Fitting a nanobody to an RCK C-terminal domain

How does a binder grip a surface where greasy and polar groups lie side by side? This site mixes valine and leucine with charged side chains and exposed backbone, so a partner must cover the hydrophobic parts without stranding groups that need water or a hydrogen bond. The target is the RCK C-terminal domain of the putative transport protein PBPRA2144 from Photobacterium profundum. All structures and binding effects here are computed, not measured.

Target sequence: KEAEEFEVQNGHKKQNLHTLNVAIRNPNLNGLQLKDVPALAEGDIVCSRLKRGEKLHVPRPDTRIETNDLLHLVGAKHALEKARLVIGE

Starting nanobody, our initial lead: EVQLVESGGGLVQAGGSLRLSCVASGISLENLVLAWYRQPPGNERDWVATIFQEKIVYADSVKGRFTVSRDNAKNTLYLQMNSLEPEDTATYYCWDVDNNIWGQGTLVTVSS

Folding the sequences together gives this model.
């Protein structure tokens, strides 16, 4: 559904910024630092906010993530789609 | 009230350099996702670069020529544009991505 809305516009090399909220459901990511999450590094994705429970945090590269953290991601559409598949929902 | 005000635009010859500023009031820029966009005459806005904390991402068309920086003490975002080409002619905007607030824009004209 959301993938259809994020397809590359015009098929040309036009770059635009997209945002996406993704919950961490991949247990293999639990305890990693944000800088070590390959899907985020590969796509030049910015993680600007991390919500854990009811608390909203401004993460840093060395912030450790946990299962069920909600990440606010900013980047290119295709990179965000790939990251969502690896990270979870 | 949160405001972003761009400045530093003007007329410059191809190959030249120009430095744009985006001064924020009413909000601290330090922990925001900020972006530069540009709108060429008669065209849609086009992404230029994004900054969050120490991470900066550039569009392919400007890599190696443009540099983004932020001065938290002055609450100001900068765009240093080098090796300018006529295709860089556009109105440049800064954008507070988190709060969806745009500046008014500053016009850059690059002549051949």
């Amino acid at each position: 559904k959301e993938a259809e809305e994020f397809e590359v516009q015009n098929g040309h090399k036009k770059q635009n910024l997209h945002t996406l909220n993704v919950a961490i459901r991949n247990p293999n990511l639990n305890g990693l630092q944000l800088k070590d999450v390959p899907a985020l590094a590969e796509g030049d994705i910015v993680c600007s906010r991390l919500k854990r429970g009811e608390k909203l945090h401004v993460p840093r590269p060395d912030t450790r993530i946990e299962t069920n953290d909600l990440l606010h991601l900013v980047g290119a559409k295709h990179a965000l789609e790939k990251a969502r598949l690896v990270i979870g929902e | 009230e949160v405001q972003l005000v761009e400045s530093g635009g003007g007329l410059v010859q191809a190959g030249g350099s120009l430095r744009l500023s985006c001064v924020a009031s009413g909000i601290s820029l330090e922990n925001l996702v900020l972006a530069w966009y540009r709108q060429p005459p008669g065209n849609e806005r086009d992404w230029v670069a994004t900054i969050f904390q120490e991470k900066i991402v550039y569009a392919d068309s400007v890599k190696g020529r443009f540099t983004v920086s932020r001065d938290n003490a002055k609450n100001t975002l900068y765009l240093q544009m080098n090796s300018l080409e006529p295709e860089d002619t556009a109105t440049y905007y800064c954008w507070d991505v988190d709060n969806n607030i745009w500046g008014q824009g500053t016009l850059v004209t690059v002549s051949s």

Numbering runs sequentially along each chain rather than by an antibody scheme. Every substitution is made in the binder, on the current lead.

Problem. Any binding penalty from Asp98 to Gly, in CDR3?

Solution. None is predicted, and no bonus either. Asp98 forms a salt bridge with target Arg49, whereas glycine makes no lasting contact. The bridge appears dispensable, perhaps because pairing the charges hardly repays the cost of taking them from water. The lead keeps Asp98.

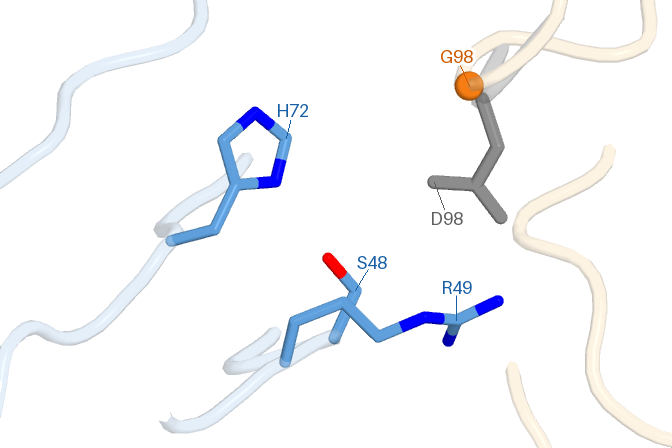
Asp98 to Gly near target Ser48, Arg49 and His72, with the old side chain gray, the new one orange and target residues blue. Each close-up shows one of several predicted models, with close polar atoms joined by dashes; a bond that most other predictions lack is treated as absent in the text.

Problem. How would Phe52 to Leu, in CDR2, change engagement with the target?

Solution. It is predicted to weaken engagement greatly. Phe52 lies against Val46 and Ser48 on a target strand, but with leucine the binder cannot be placed reliably. Hydrophobicity alone seems insufficient, and the flat ring may matter. Phe52 stays.

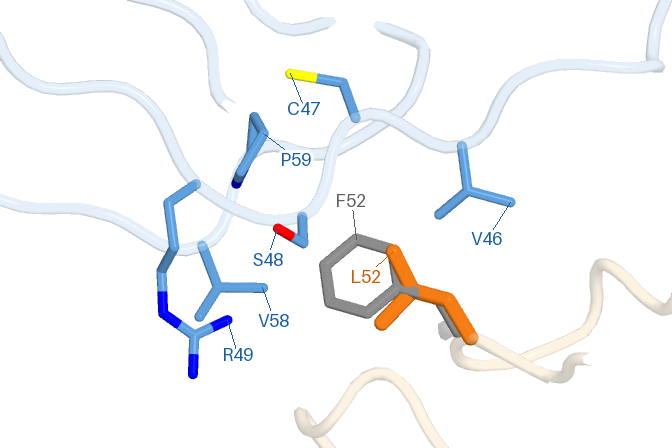
Phe52 to Leu near target Val46, Ser48 and Pro59.

Problem. Verdict on Thr50 to Ser, also in CDR2?

Solution. Neutral, by prediction. Threonine rests against target Leu17, while serine, a methyl group shorter, only grazes it. That bit of packing seems to count for little, and the lead is unchanged.

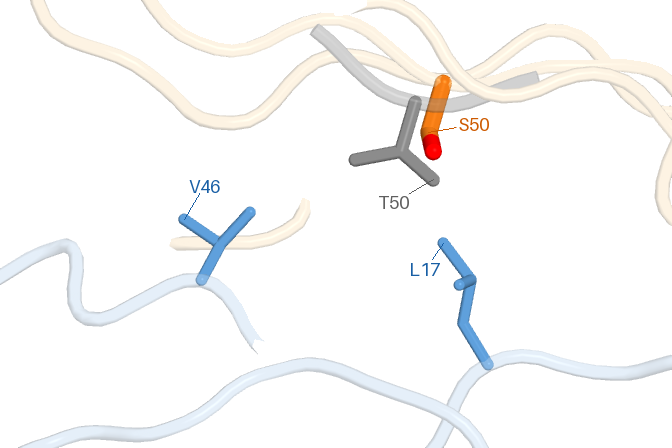
Thr50 to Ser beside target Leu17 and Val46.

Problem. Is Ala35 to Asn, in CDR1, neutral for binding?

Solution. No, it is predicted to be detrimental. Both residues merely brush target Leu17, and binder Asp98 even gains a hydrogen bond to target His72, so the contacts do not explain the loss. Possibly a larger side chain fits poorly here. Ala35 remains.

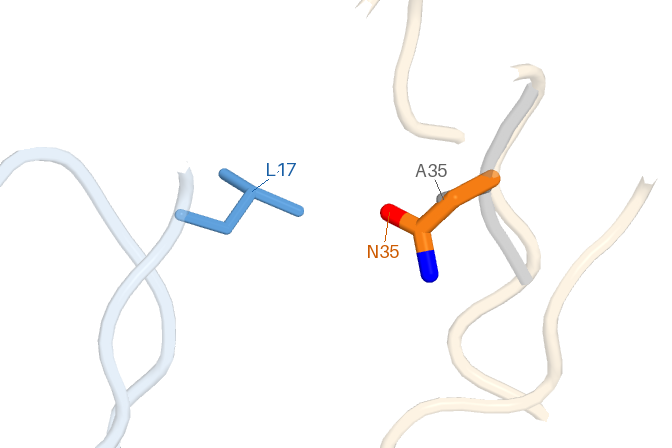
Ala35 to Asn beside target Leu17.

Problem. Would Phe52 to Ile hurt the binder's grip?

Solution. Yes, predicted binding weakens sharply. The ring's contact with target Val46 and Ser48 gives way to an uncertain binding arrangement. Isoleucine branches next to the backbone and presumably cannot offer the same broad face. We keep Phe52.

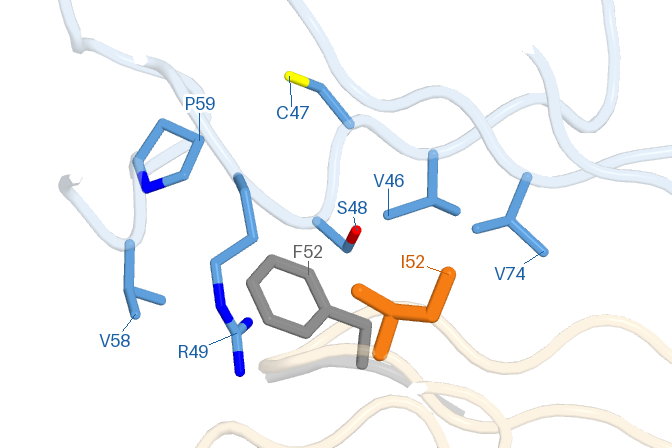
Phe52 to Ile near target Val46, Ser48 and Val74.

Problem. Up, down or flat: how does Ala35 to Met affect binding?

Solution. Far down, in the prediction. Alanine just reaches target Leu17, and methionine yields no dependable model of the complex. With a polar and a nonpolar replacement both losing ground, limited room is a plausible common cause. Ala35 is retained.

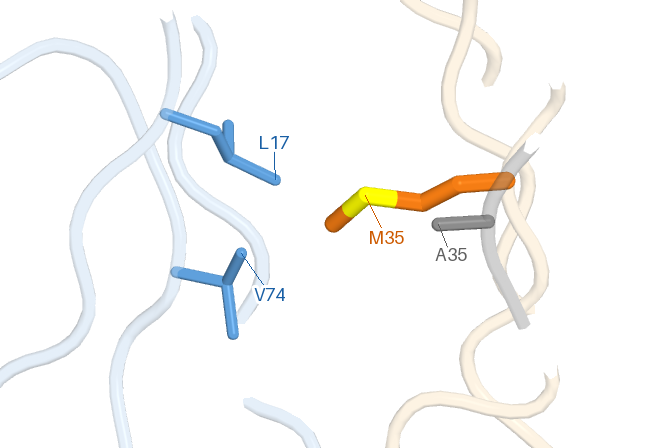
Ala35 to Met near target Leu17 and Val74.

Problem. Any binding penalty from Phe52 to Tyr?

Solution. Yes, a predicted penalty, though milder than with leucine or isoleucine. Tyrosine preserves the contacts with target Val46 and Ser48 and adds a hydrogen bond to the backbone of target Pro59. The ring probably holds the complex together, while the hydroxyl may cost more in lost water or adjusted fit than its bond returns. Phe52 stays.

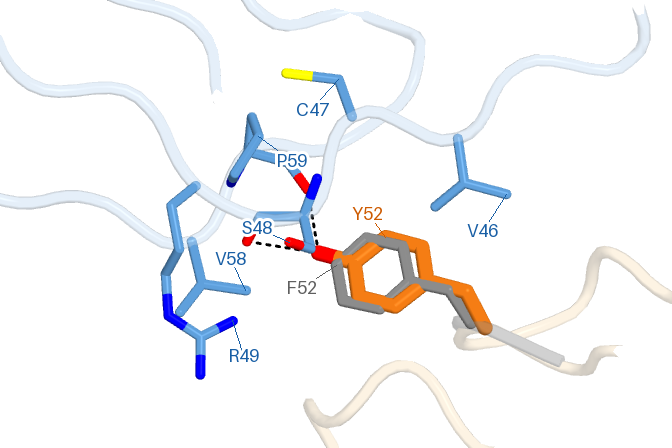
Phe52 to Tyr near target Val46, Ser48 and Pro59.

Problem. How would Phe52 to Val change engagement?

Solution. Modelled engagement becomes much weaker. No convincing complex emerges once little valine replaces the ring over target Val46 and Ser48. Together, the substitutions here suggest that this strand wants an aromatic face, preferably without a hydroxyl. The lead stands.

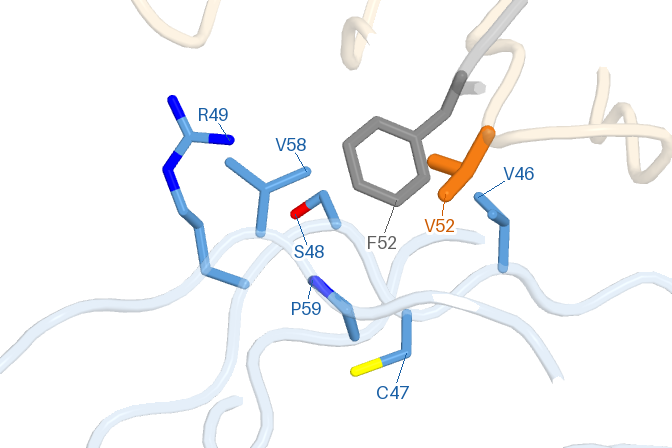
Phe52 to Val near target Val46, Cys47 and Ser48.

Problem. Verdict on Ile56 to Lys, in CDR2?

Solution. Beneficial, by prediction. Neither residue touches the target consistently, so direct contacts offer no explanation. Lysine may suit a water-facing position better, or influence how the loop sits. This design becomes the current lead.

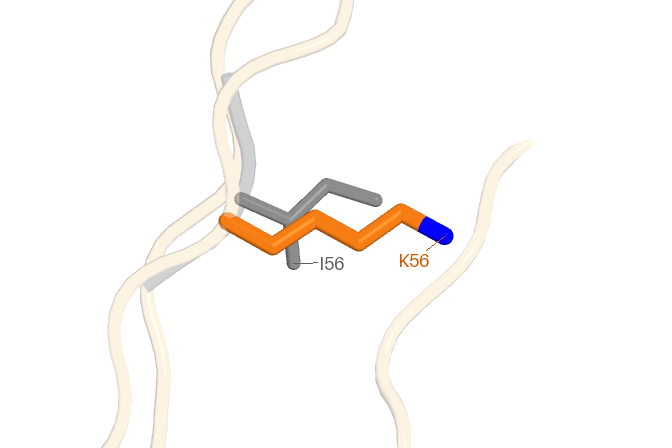
Ile56 to Lys, with no target residue close enough to be drawn.

Problem. Is Val33 to Ala, in CDR1, a neutral change?

Solution. No, it is predicted to be beneficial. Valine presses against target Val74, whereas alanine only skims target Val46 and Ser48. Meanwhile binder Val97 takes up contact with Val74, binder Asp98 hydrogen-bonds to Ser48, and binder Glu87 meets target His12. Removing bulk may let CDR3 settle against the target's strands. Ala33 joins Lys56 in the current lead.

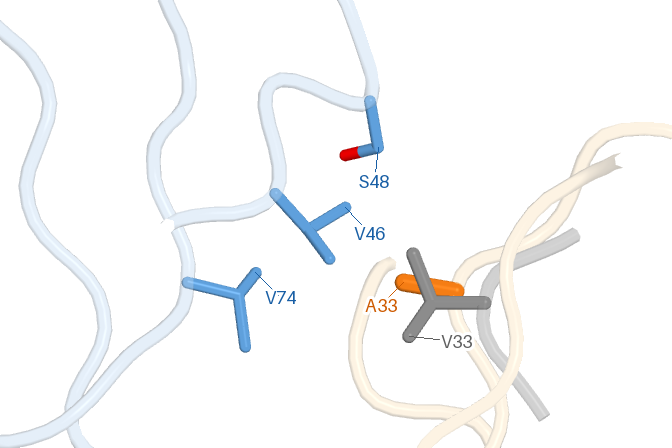
Val33 to Ala near target Val46, Ser48 and Val74.

Problem. Would Val57 to Glu, in CDR2, hurt the binder's grip?

Solution. Yes, binding is expected to weaken severely. Valine sits against target Asp44, and with glutamate the binder's placement becomes doubtful. Repulsion between neighbouring carboxylates is a likely reason. The lead keeps Val57.

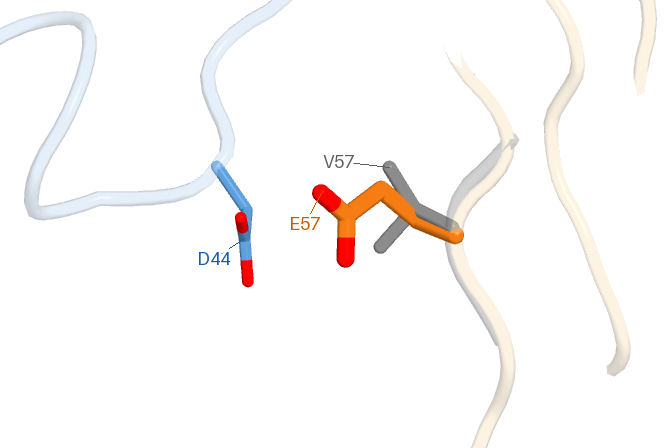
Val57 to Glu beside target Asp44, with the variant laid onto the earlier design's pose.

Problem. Up, down or flat for Val97 to Thr, in CDR3?

Solution. Steeply down, as modelled. Threonine still meets target Val74 as valine does, though the contact between binder Glu87 and target His12 disappears. The two side chains have nearly the same shape, so the likely trouble is a hydroxyl set against a hydrophobic partner. Val97 stays.

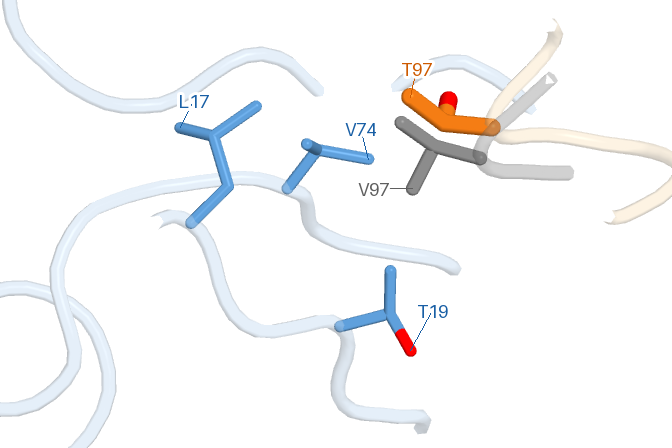
Val97 to Thr near target Leu17, Thr19 and Val74.

Problem. Any binding penalty from Val97 to Leu?

Solution. Yes, a heavy one is predicted. Valine fits against target Val74, but leucine leaves the model without a trustworthy docking. Threonine keeps the shape and leucine keeps the greasiness, so this position appears to need both at once. Val97 remains.

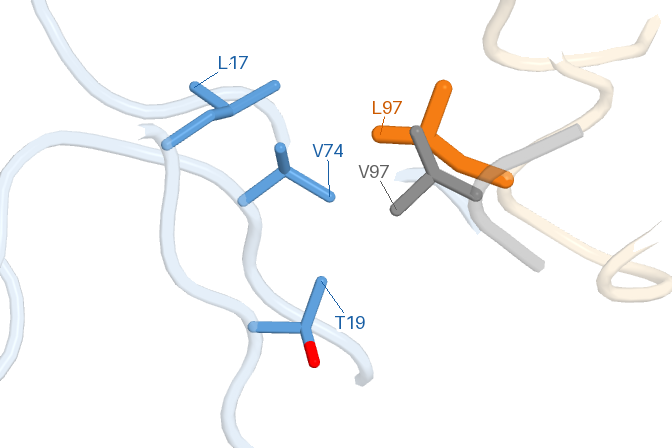
Val97 to Leu near target Leu17, Thr19 and Val74.

Problem. How would Val57 to Phe change engagement?

Solution. It strengthens predicted engagement. Valine reaches only target Asp44, while phenylalanine also spans Leu17, Ile45 and Gly75. Binder Thr50 regains contact with Leu17, and binder Lys55 trades its packing against Asp44 for hydrogen bonds to the backbone of target Ala41 and Gly43. The contact of binder Glu87 with target His12 is lost. The ring seems to fill space that valine leaves empty, without glutamate's charge. Phe57 enters the current lead.

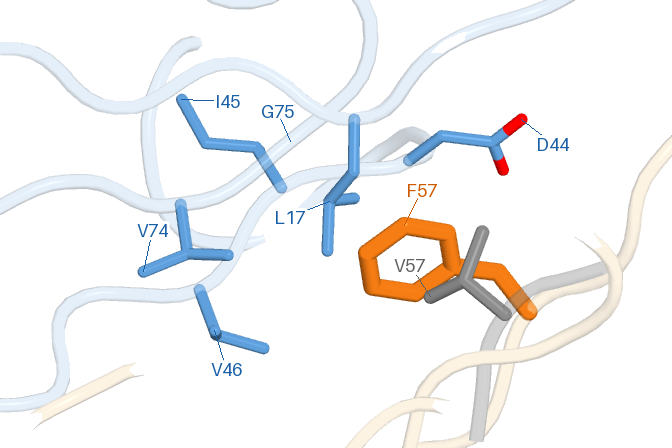
Val57 to Phe among target Leu17, Asp44, Ile45 and Gly75.

Problem. Verdict on Phe57 to Ile?

Solution. Strongly detrimental, by prediction. Isoleucine keeps the contact with target Asp44 but gives up Leu17, Ile45 and Gly75. Binder Phe52 picks up target Cys47 and binder Lys55 bonds to the backbone of target Leu40, yet these do not compensate. Like valine, isoleucine apparently lacks the ring's reach. Phe57 stays.

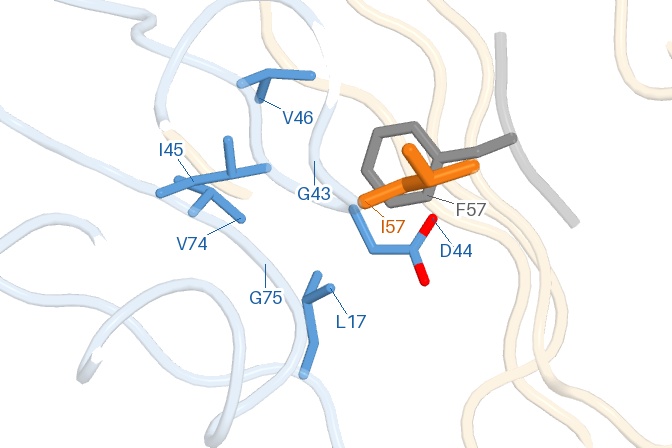
Phe57 to Ile among target Leu17, Asp44, Ile45 and Gly75.

Problem. Is Ala59 to Val, in CDR2, neutral for binding?

Solution. Yes, it is predicted to be neutral. Valine makes fuller contact with target Gln15 than alanine's light touch. Binder Asp60 gains a hydrogen bond to Gln15, and binder Asp46 a salt bridge to target Lys14. However, binder Tyr37 loses its packing and hydrogen bond with target Leu17, and binder Trp47 loses its backbone hydrogen bond with Gln15. The gains and losses seem to cancel, and the lead keeps Ala59.

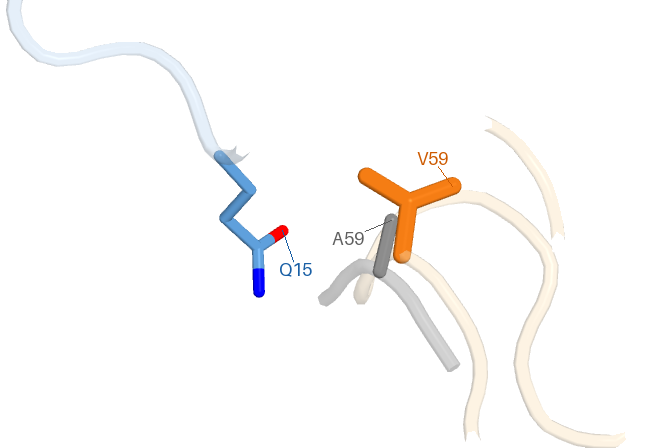
Ala59 to Val beside target Gln15.

The best design overall carries Val33 to Ala, Ile56 to Lys and Val57 to Phe. Its interface is modelled with confidence, and its predicted binding is far better than the starting nanobody's.

Final sequence: EVQLVESGGGLVQAGGSLRLSCVASGISLENLALAWYRQPPGNERDWVATIFQEKKFYADSVKGRFTVSRDNAKNTLYLQMNSLEPEDTATYYCWDVDNNIWGQGTLVTVSS

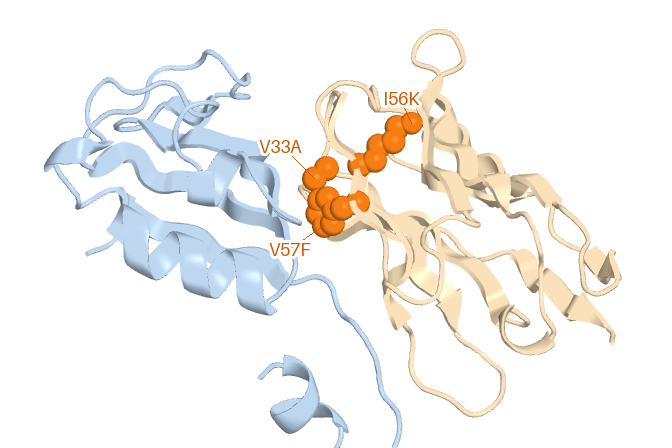
The whole final complex, with the target pale blue, the binder pale orange and side chains that differ from the start as orange spheres.

What, then, does this target want? The predictions favor a core of well-fitted hydrophobic binder residues: Phe52 over target Val46 and Ser48, Phe57 across target Leu17, Asp44, Ile45 and Gly75, and compact Val97 against target Val74. They also favor small alanines at binder positions 33 and 35, and lysine over isoleucine at 56.

Around that core, the binder's framework residues Tyr37 and Trp47 hold the target loop from Gln15 to Leu17, while its Asn31, Gln53 and Lys55 hydrogen-bond to target backbone, although no substitution tests these directly. Binder positions 50, 59 and 98 tolerate the changes tried.

The predictions argue against aliphatic side chains or an added hydroxyl at 52, an acid or a short branched side chain at 57, extra bulk at 35, and a more polar or longer residue at 97. Here they reward fit more consistently than an additional hydrogen bond or salt bridge.